# A nanobody against an Oceanospirillales thiol-disulfide isomerase

The target is a thiol-disulfide isomerase from Oceanospirillales, possibly a single domain of it. All structures and outcomes here are computed, not measured.

Target sequence: MRTMLLSLLLLLPSLAAAASDGPAYSHWYDPARDPVADYAAAAADAEKQDKLVLMILGGDWCSWCHRLDKFISSRPELNERLHEQFVVMKVNFSEDNENEAFIGQLPEFLGYPHFFIASADQEIIGAQNTGLLEEGEGYSLQAIEAFLSQWEDYSQKVAK

Starting nanobody: QVQLQESGGGLVQAGGSLRLSCAASGTNFSIHSYGWYRQAPGKEREFVATITSSGSTNYADSVKGRFTISRDNAKNTVYLQMNSLKPEDTAVYYCAVKIGIFPSTRYWGQGTQVTVSS

This is the structural model for those sequences.
């Protein structure tokens, strides 16, 4: 028989690595990266995975960006929901590199962090002022869950 | 499918007023900037006005003080109020939105005719 079983289980380690060890463009706000190239790569990955692109605009200087990253990464179920529907792309804004050529093409926004949602065809289809997701000195679980549900509902309506 | 539908054009005497509307669908209206453009017979399409998501506006010099762009996010509609119309304002007026970046993708309405008689 097949200890068949068993052979299946030994394959699983590969699944655990996806979200936290993902593409370089999703790790951190790197002033040396080219966001035009990263956006093309993220869109191609989103096409392959049948997902949307979540652009997170921020910088290493940005304390609220770090609080957001930690809030999500410290909650495995929330982190999993985010990465199941989005290819995440970090876009750097900093004194070292403001990325004006890329960021200047985005819709208007007030501050950092900020979310833009793009389709795999590289169209901007949504935005989220992350200040509206805050609660006290951190983030609201309910508000972030509502954001995730909004985009899960969008994906269901356009089911392709 | 992004769709922009202009309305409100027509024939008007010089010195008169018209209000154009642009109804948008198939896009997240509130996050984008919208613009009005016009094309007179035998001329290239030219910029008239833009309005950003925050309501900031910009106008071509030829229409400043006479035209006002506005938006109503609840109705997904952009407006162009045209006052003190002149025969040289005669053109097909187009609504437009830029949604795609790298590459830039802009969507246009079908246009509405404005004719200003002297």
């Amino acid at each position: 028989m097949r200890t068949m079983l068993l052979s299946l289980l030994l394959l699983l380690p590969s699944l655990a690595a996806a979200a936290s060890d993902g593409p370089a463009y999703s790790h951190w706000y790197d002033p040396a990266r080219d966001p035009v190239a990263d956006y093309a790569a993220a869109a191609a990955d989103a096409e392959k995975q049948d997902k949307l692109v979540l652009m997170i605009l921020g910088g290493d200087w940005c304390s609220w960006c770090h609080r957001l990253d930690k809030f999500i990464s410290s909650r495995p179920e929330l982190n999993e929901r985010l990465h199941e529907q989005f290819v995440v792309m970090k876009v750097n804004f900093s004194e070292d590199n403001e990325n004006e050529a890329f960021i200047g093409q985005l819709p208007e926004f007030l501050g950092y962090p900020h979310f833009f949602i793009a389709s795999a065809d590289q169209e901007i289809i949504g935005a989220q002022n992350t200040g509206l997701l805050e609660e006290g000195e951190g983030y609201s679980l309910q508000a972030i869950e509502a954001f995730l549900s909004q985009w899960e509902d969008y994906s269901q309506k356009v089911a392709k | 499918q992004v769709q922009l539908q202009e309305s409100g054009g027509g024939l008007v005497q010089a010195g008169g007023s018209l209000r154009l509307s642009c109804a948008a669908s198939g896009t997240n209206f509130s996050i984008h900037s919208y613009g009005w453009y016009r094309q007179a017979p035998g001329k290239e399409r030219e910029f008239v006005a833009t309005i950003t998501s925050s309501g900031s506006t910009n106008y071509a010099d030829s229409v400043k003080g006479r035209f006002t762009i506005s938006r109503d996010n609840a109705k997904n509609t952009v407006y162009l109020q045209m006052n003190s119309l002149k025969p040289e304002d005669t053109a097909v007026y187009y609504c437009a939105v830029k949604i795609g970046i790298f590459p830039s993708t802009r969507y246009w309405g079908q246009g509405t005719q404005v004719t200003v008689s002297s």

Numbering is sequential along each chain, with no antibody scheme, and every edit is on the binder.

The starting design's CDR1 lies along target residues 124–127, where a loop runs into a strand. In CDR2, T52, S53 and S54 all hydrogen-bond to target E108. CDR3 pairs backbones with target Q122 and I124, while its I101 and F102 pack against helical residues, among them target V36, Y39 and Q105.

## The E108 loop and the helical patch

The S53N and S54M variant has higher predicted affinity than the starting design. Both serines hydrogen-bonded to target E108. Now N53 bonds to that residue's backbone, and M54 packs across target E108, F109 and L110. Covering this partly nonpolar loop plausibly outweighs the lost bonds. Both edits are carried forward.

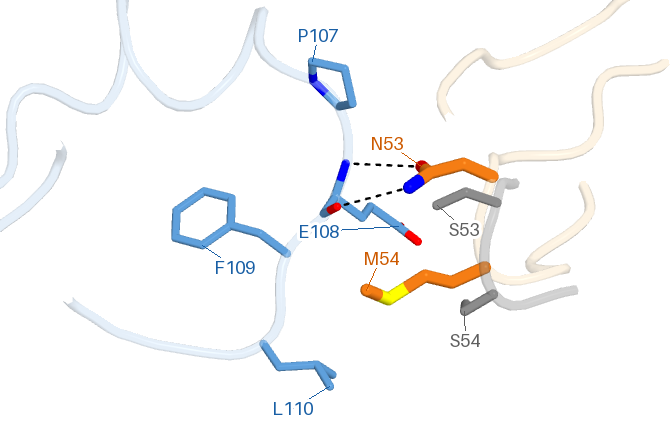
S53N and S54M beside target P107–L110, with old side chains gray, new ones orange and target residues blue. In every panel, a dashed line is a polar contact in that particular model; the description keeps to bonds found in a majority of the models.

Bearing I101V and F102L, the binder is predicted to bind about as strongly as the running best. V101 keeps only target Y39 and Q105, and L102 leaves the helices for target Q122. Binder T105 gains packing on target E123, but the contacts do not clearly explain this tolerance. Neither edit is kept.

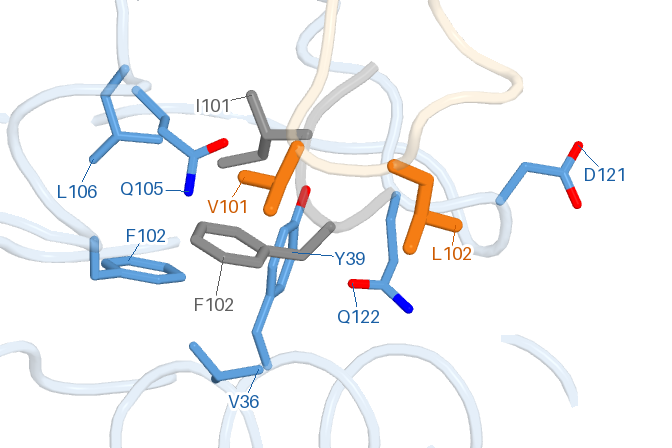
I101V and F102L near target V36, Y39, F102, Q105, L106 and Q122.

## CDR1 and CDR2 along the strand and loop

On this prediction, H32I with N53R would make binding far weaker. The variant cannot be placed reliably. Isoleucine cannot make H32's side-chain hydrogen bond to the target I124 backbone, and arginine may be too long to replace N53 at the target E108 backbone.

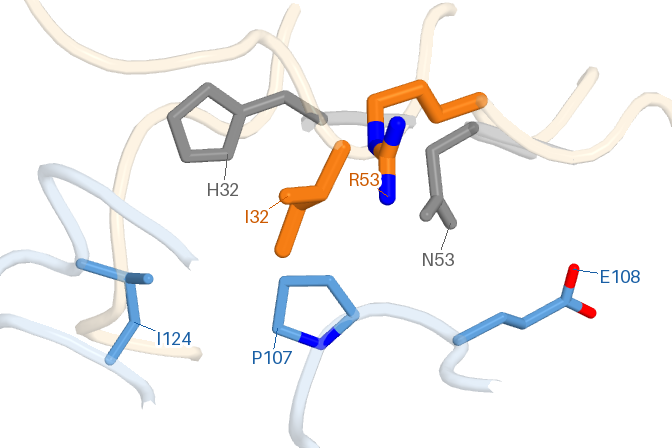
H32I and N53R overlaid on the earlier pose, by target P107, E108 and I124.

The model suggests that H32M with S56D leaves affinity far lower, again with no dependable binding position. Methionine also lacks histidine's polar ring, and aspartate puts a negative charge where S56 grazed target E108. Either could be responsible.

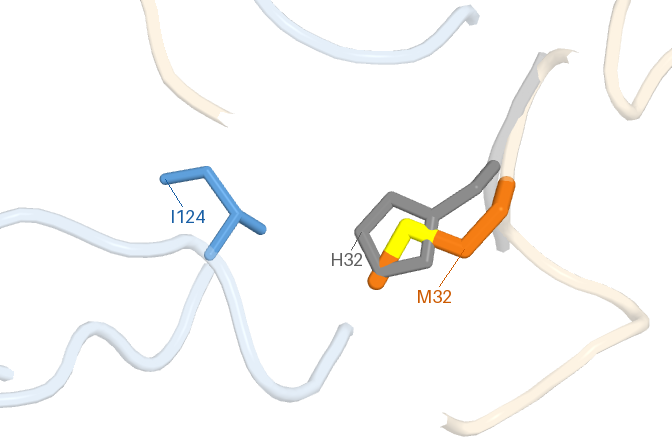
H32M overlaid on the earlier pose, by target I124.

The I31V and M54Y variant sharply reduces computed affinity. V31 trades target I125 for P107, and binder I101 loses target I124. Y54 touches the same loop residues as methionine, so the contacts explain little of so large a drop.

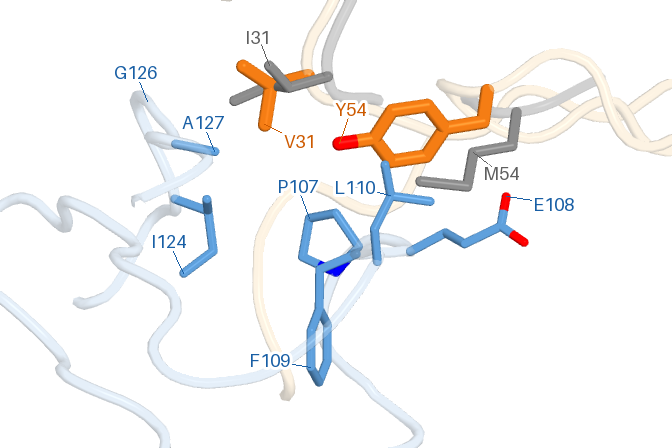
I31V and M54Y with target P107–L110, I124, G126 and A127.

N53Y with I99L is expected to weaken affinity greatly. No trustworthy arrangement emerges. Tyrosine may crowd the target E108 backbone that N53 bonded to, while leucine changes the branching of a residue resting on target E123.

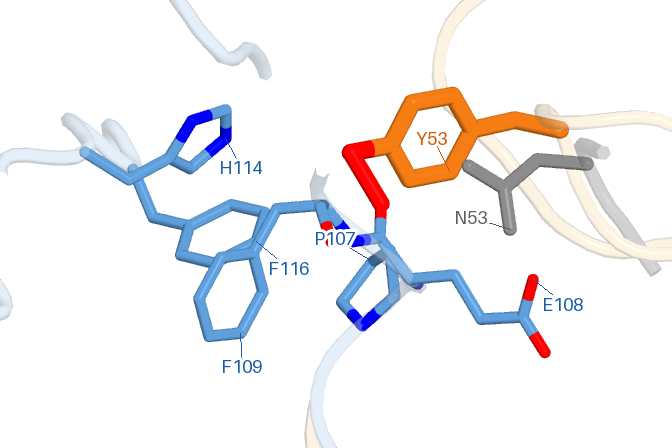
N53Y among target P107, E108, F109, H114 and F116.

## Around target E123 and E108

For the I99K and Y107S variant, predicted affinity roughly matches the running best. K99 adds a salt bridge to target E123 and keeps the backbone bond to target I124. S107 gives up tyrosine's bond and packing with target E123, and binder I101 loses its backbone bond to target Q122. Gains and losses may cancel, and neither edit is kept.

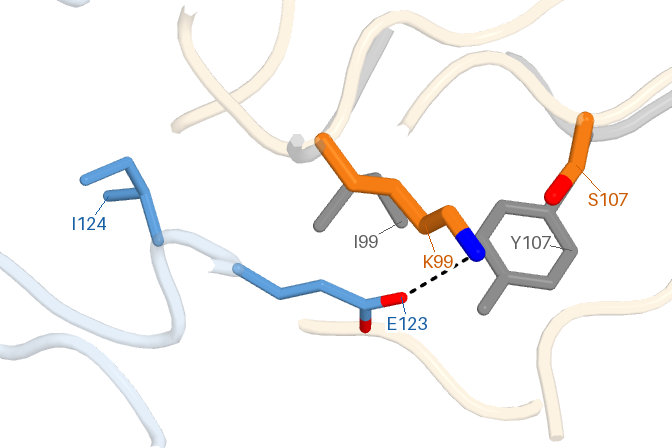
I99K and Y107S beside target E123 and I124.

With M54I and G100Y, the binder is predicted to bind far less strongly. I54 loses target F109. Where glycine made almost no contact, Y100 packs on target Q105–P107 and I124, but binder H32 and K98 lose their bonds to target I124 and Q105. The ring seems to displace existing anchors.

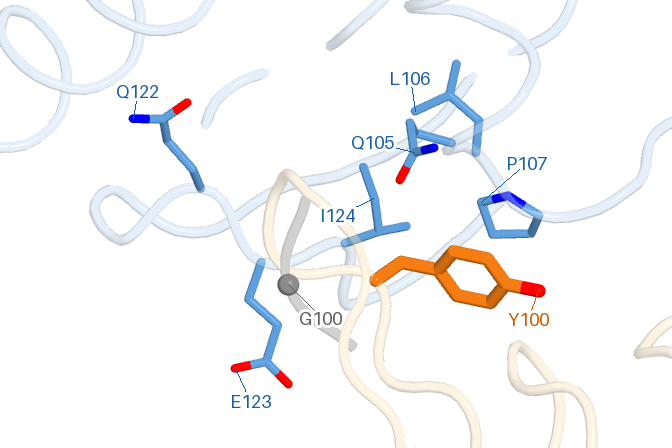
G100Y among target Q105–P107 and Q122–I124.

S56R with I99R would make binding stronger, on this prediction. R56 turns a glancing contact with target E108 into a salt bridge. R99 replaces packing on target E123 with another and keeps the backbone bond to target I124. Charge pairing probably helps, even as binder I101 loses contact with target Q122 and I124. Both edits join the running best.

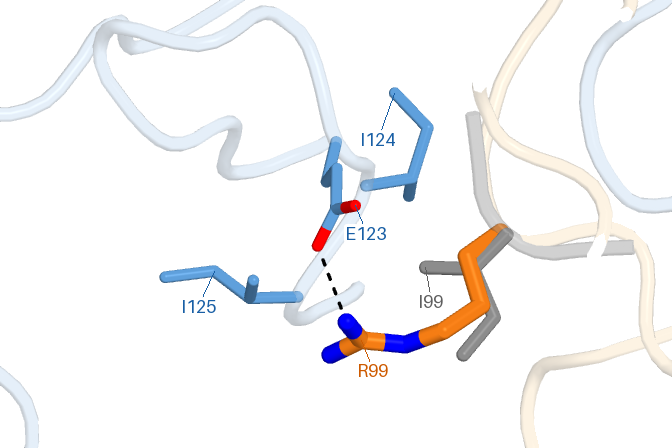
I99R beside target E123, I124 and I125.

The model puts affinity lower with T52R and Y107W. R52 drops threonine's bond to target E108 and reaches the backbone of target G104 and L106 instead. W107, lacking tyrosine's hydroxyl, only brushes target E123. Losing bonds to both glutamates may be the cost.

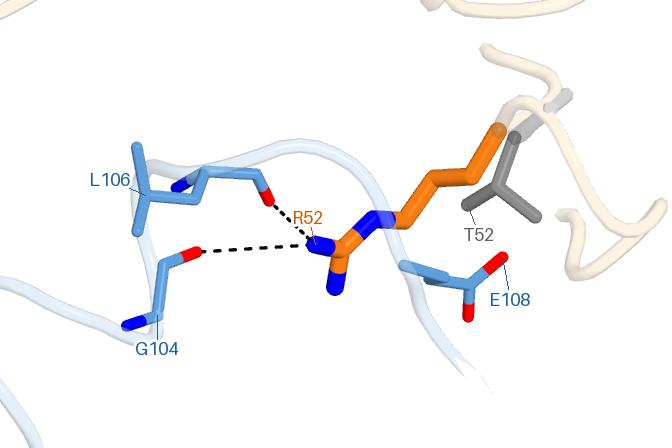
T52R near target G104, L106 and E108.

## The strand edge and its neighbors

I31H with K98Y is a strongly affinity-reducing change in the model. The complex has no reliable geometry. Histidine puts a polar ring where I31 packed on target I124–G126, and tyrosine replaces the flexible amine that bonded to target Q105.

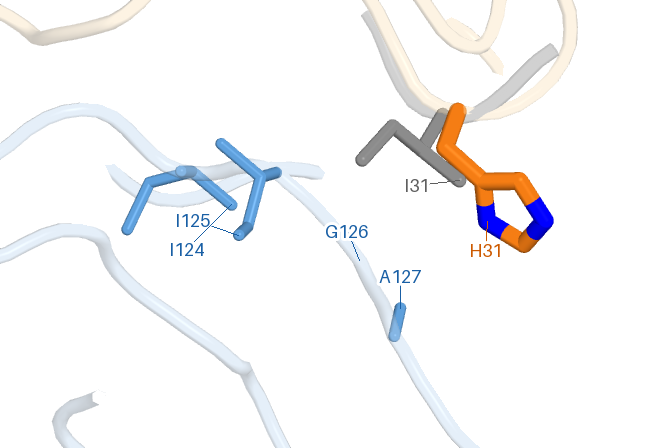
I31H overlaid on the earlier pose, by target I124–A127.

I31M with N53I greatly weakens predicted affinity, and the binder's placement is again uncertain. Methionine is longer than the isoleucine that lay on the target strand, and I53 has no amide to bond to the target E108 backbone.

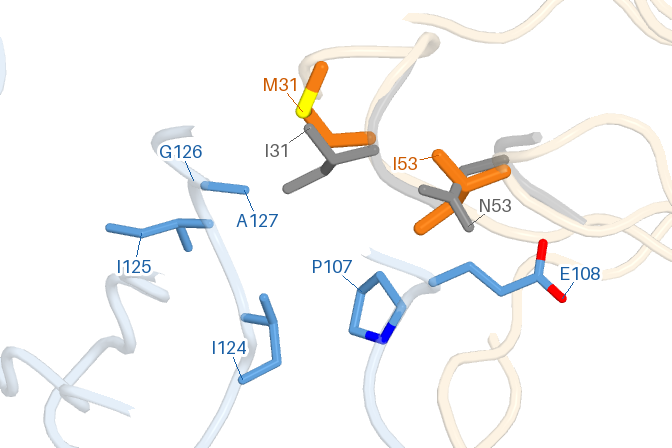
I31M and N53I overlaid on the earlier pose, by target P107, E108 and I124–A127.

The R99V and T105N variant shows increased computed affinity relative to the running best. V99 exchanges the salt bridge for packing on target E123 and retains the backbone bond to target I124. N105 bonds to the backbone of target Q122, which threonine scarcely reached. The salt bridge thus looks dispensable, at least alongside this new bond. Both edits are carried forward.

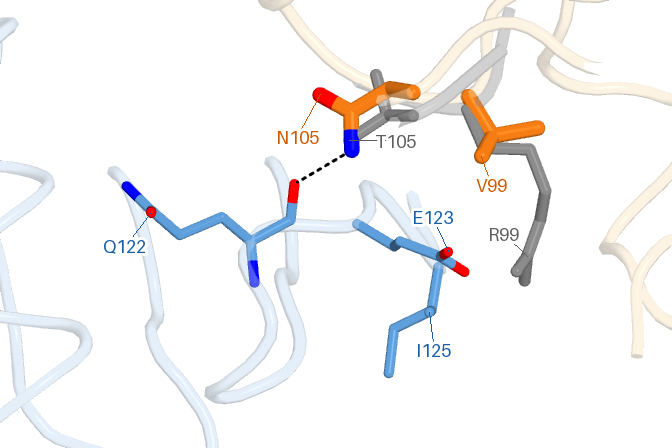
R99V and T105N beside target Q122, E123 and I125.

Carrying I31L and Y107K, the binder is predicted to bind with about unchanged strength. L31 keeps the packing on target I124–G126 and adds target P107, while K107 swaps a hydrogen bond to target E123 for a salt bridge. Each seems to fill its predecessor's role, and neither is kept.

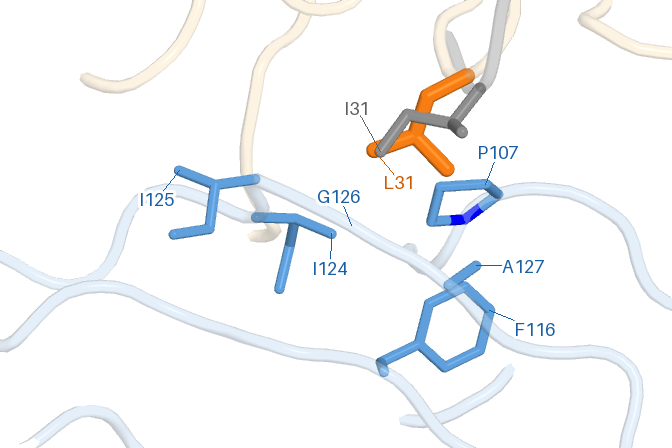
I31L with target P107, F116 and I124–A127.

## The CDR3 tip and the CDR1 contact

In the model, I101P with F102Q makes binding weaker. P101 loses target Q105. Binder Q102 hydrogen-bonds to target Q122 but gives up phenylalanine's packing on target Y39. Since the earlier valine and leucine pair was tolerated, proline's rigidity or glutamine's polarity may matter more than size.

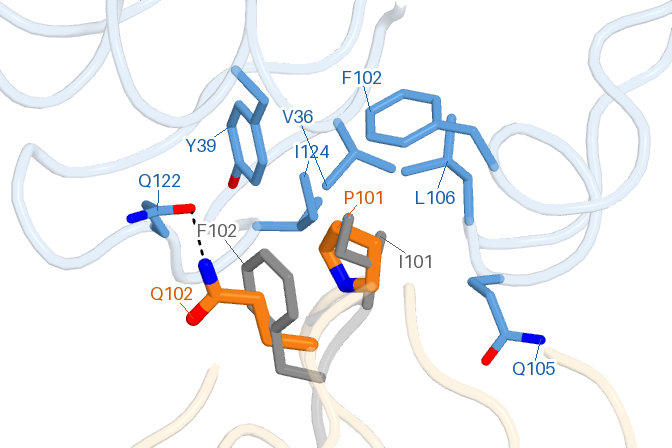
I101P and F102Q near target Y39, F102, Q105, L106 and Q122.

The model suggests that I31Y with Y107K leaves affinity far lower. K107 again bridges to target E123, but Y31 loses target I124, and binder H32 loses its bond to that residue's backbone. This differs from the I31L and Y107K variant only at position 31, which points to tyrosine, probably through its bulk.

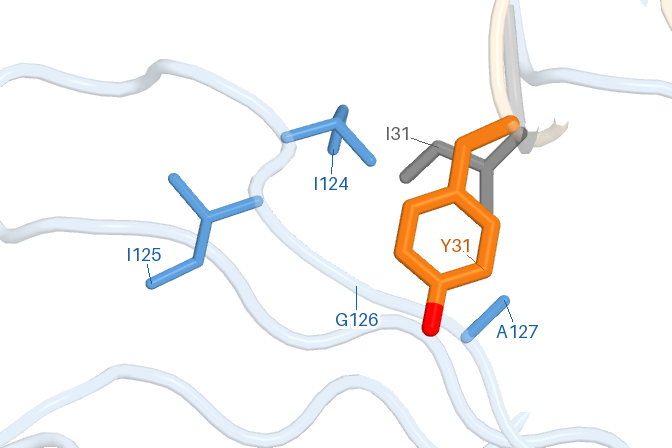
I31Y beside target I124–A127.

## What this target wants

The best design carries S53N, S54M, S56R, I99V and T105N. It is predicted to bind far more strongly than the start, with a confidently modelled interface.

Final nanobody: QVQLQESGGGLVQAGGSLRLSCAASGTNFSIHSYGWYRQAPGKEREFVATITNMGRTNYADSVKGRFTISRDNAKNTVYLQMNSLKPEDTAVYYCAVKVGIFPSNRYWGQGTQVTVSS

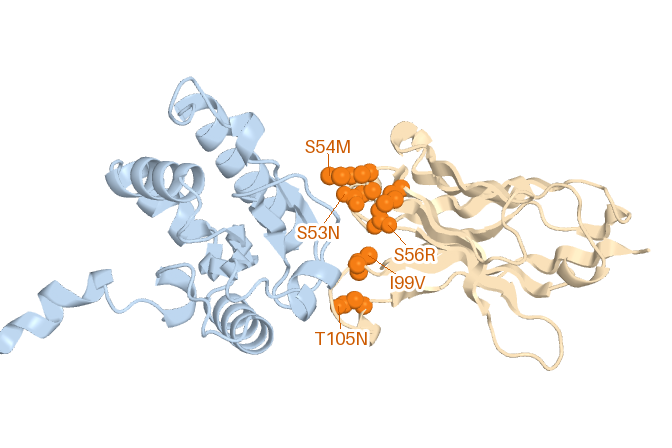
The final complex, target pale blue and binder pale orange, with side chains that differ from the start as orange spheres.

Around target E108, the predictions favor small hydrogen-bonding residues at binder positions 52 and 53 and arginine at 56, with methionine at 54 covering target F109 and L110. Along target I124–G126, they favor isoleucine or leucine at 31 and histidine at 32.

In CDR3, they favor K98 bonding to target Q105, glycine at 100, nonpolar residues at 101 and 102 near target Y39, and asparagine at 105 for the target Q122 backbone. Position 99 keeps its backbone bond to target I124 with isoleucine, valine, lysine or arginine. Tyrosine or lysine at 107 can engage target E123.

The clearest thing to avoid is tyrosine at 31. Replacing H32 or N53, adding a ring at 100, or placing an acid near target E108 also looks unfavorable, though each was tested only alongside another edit.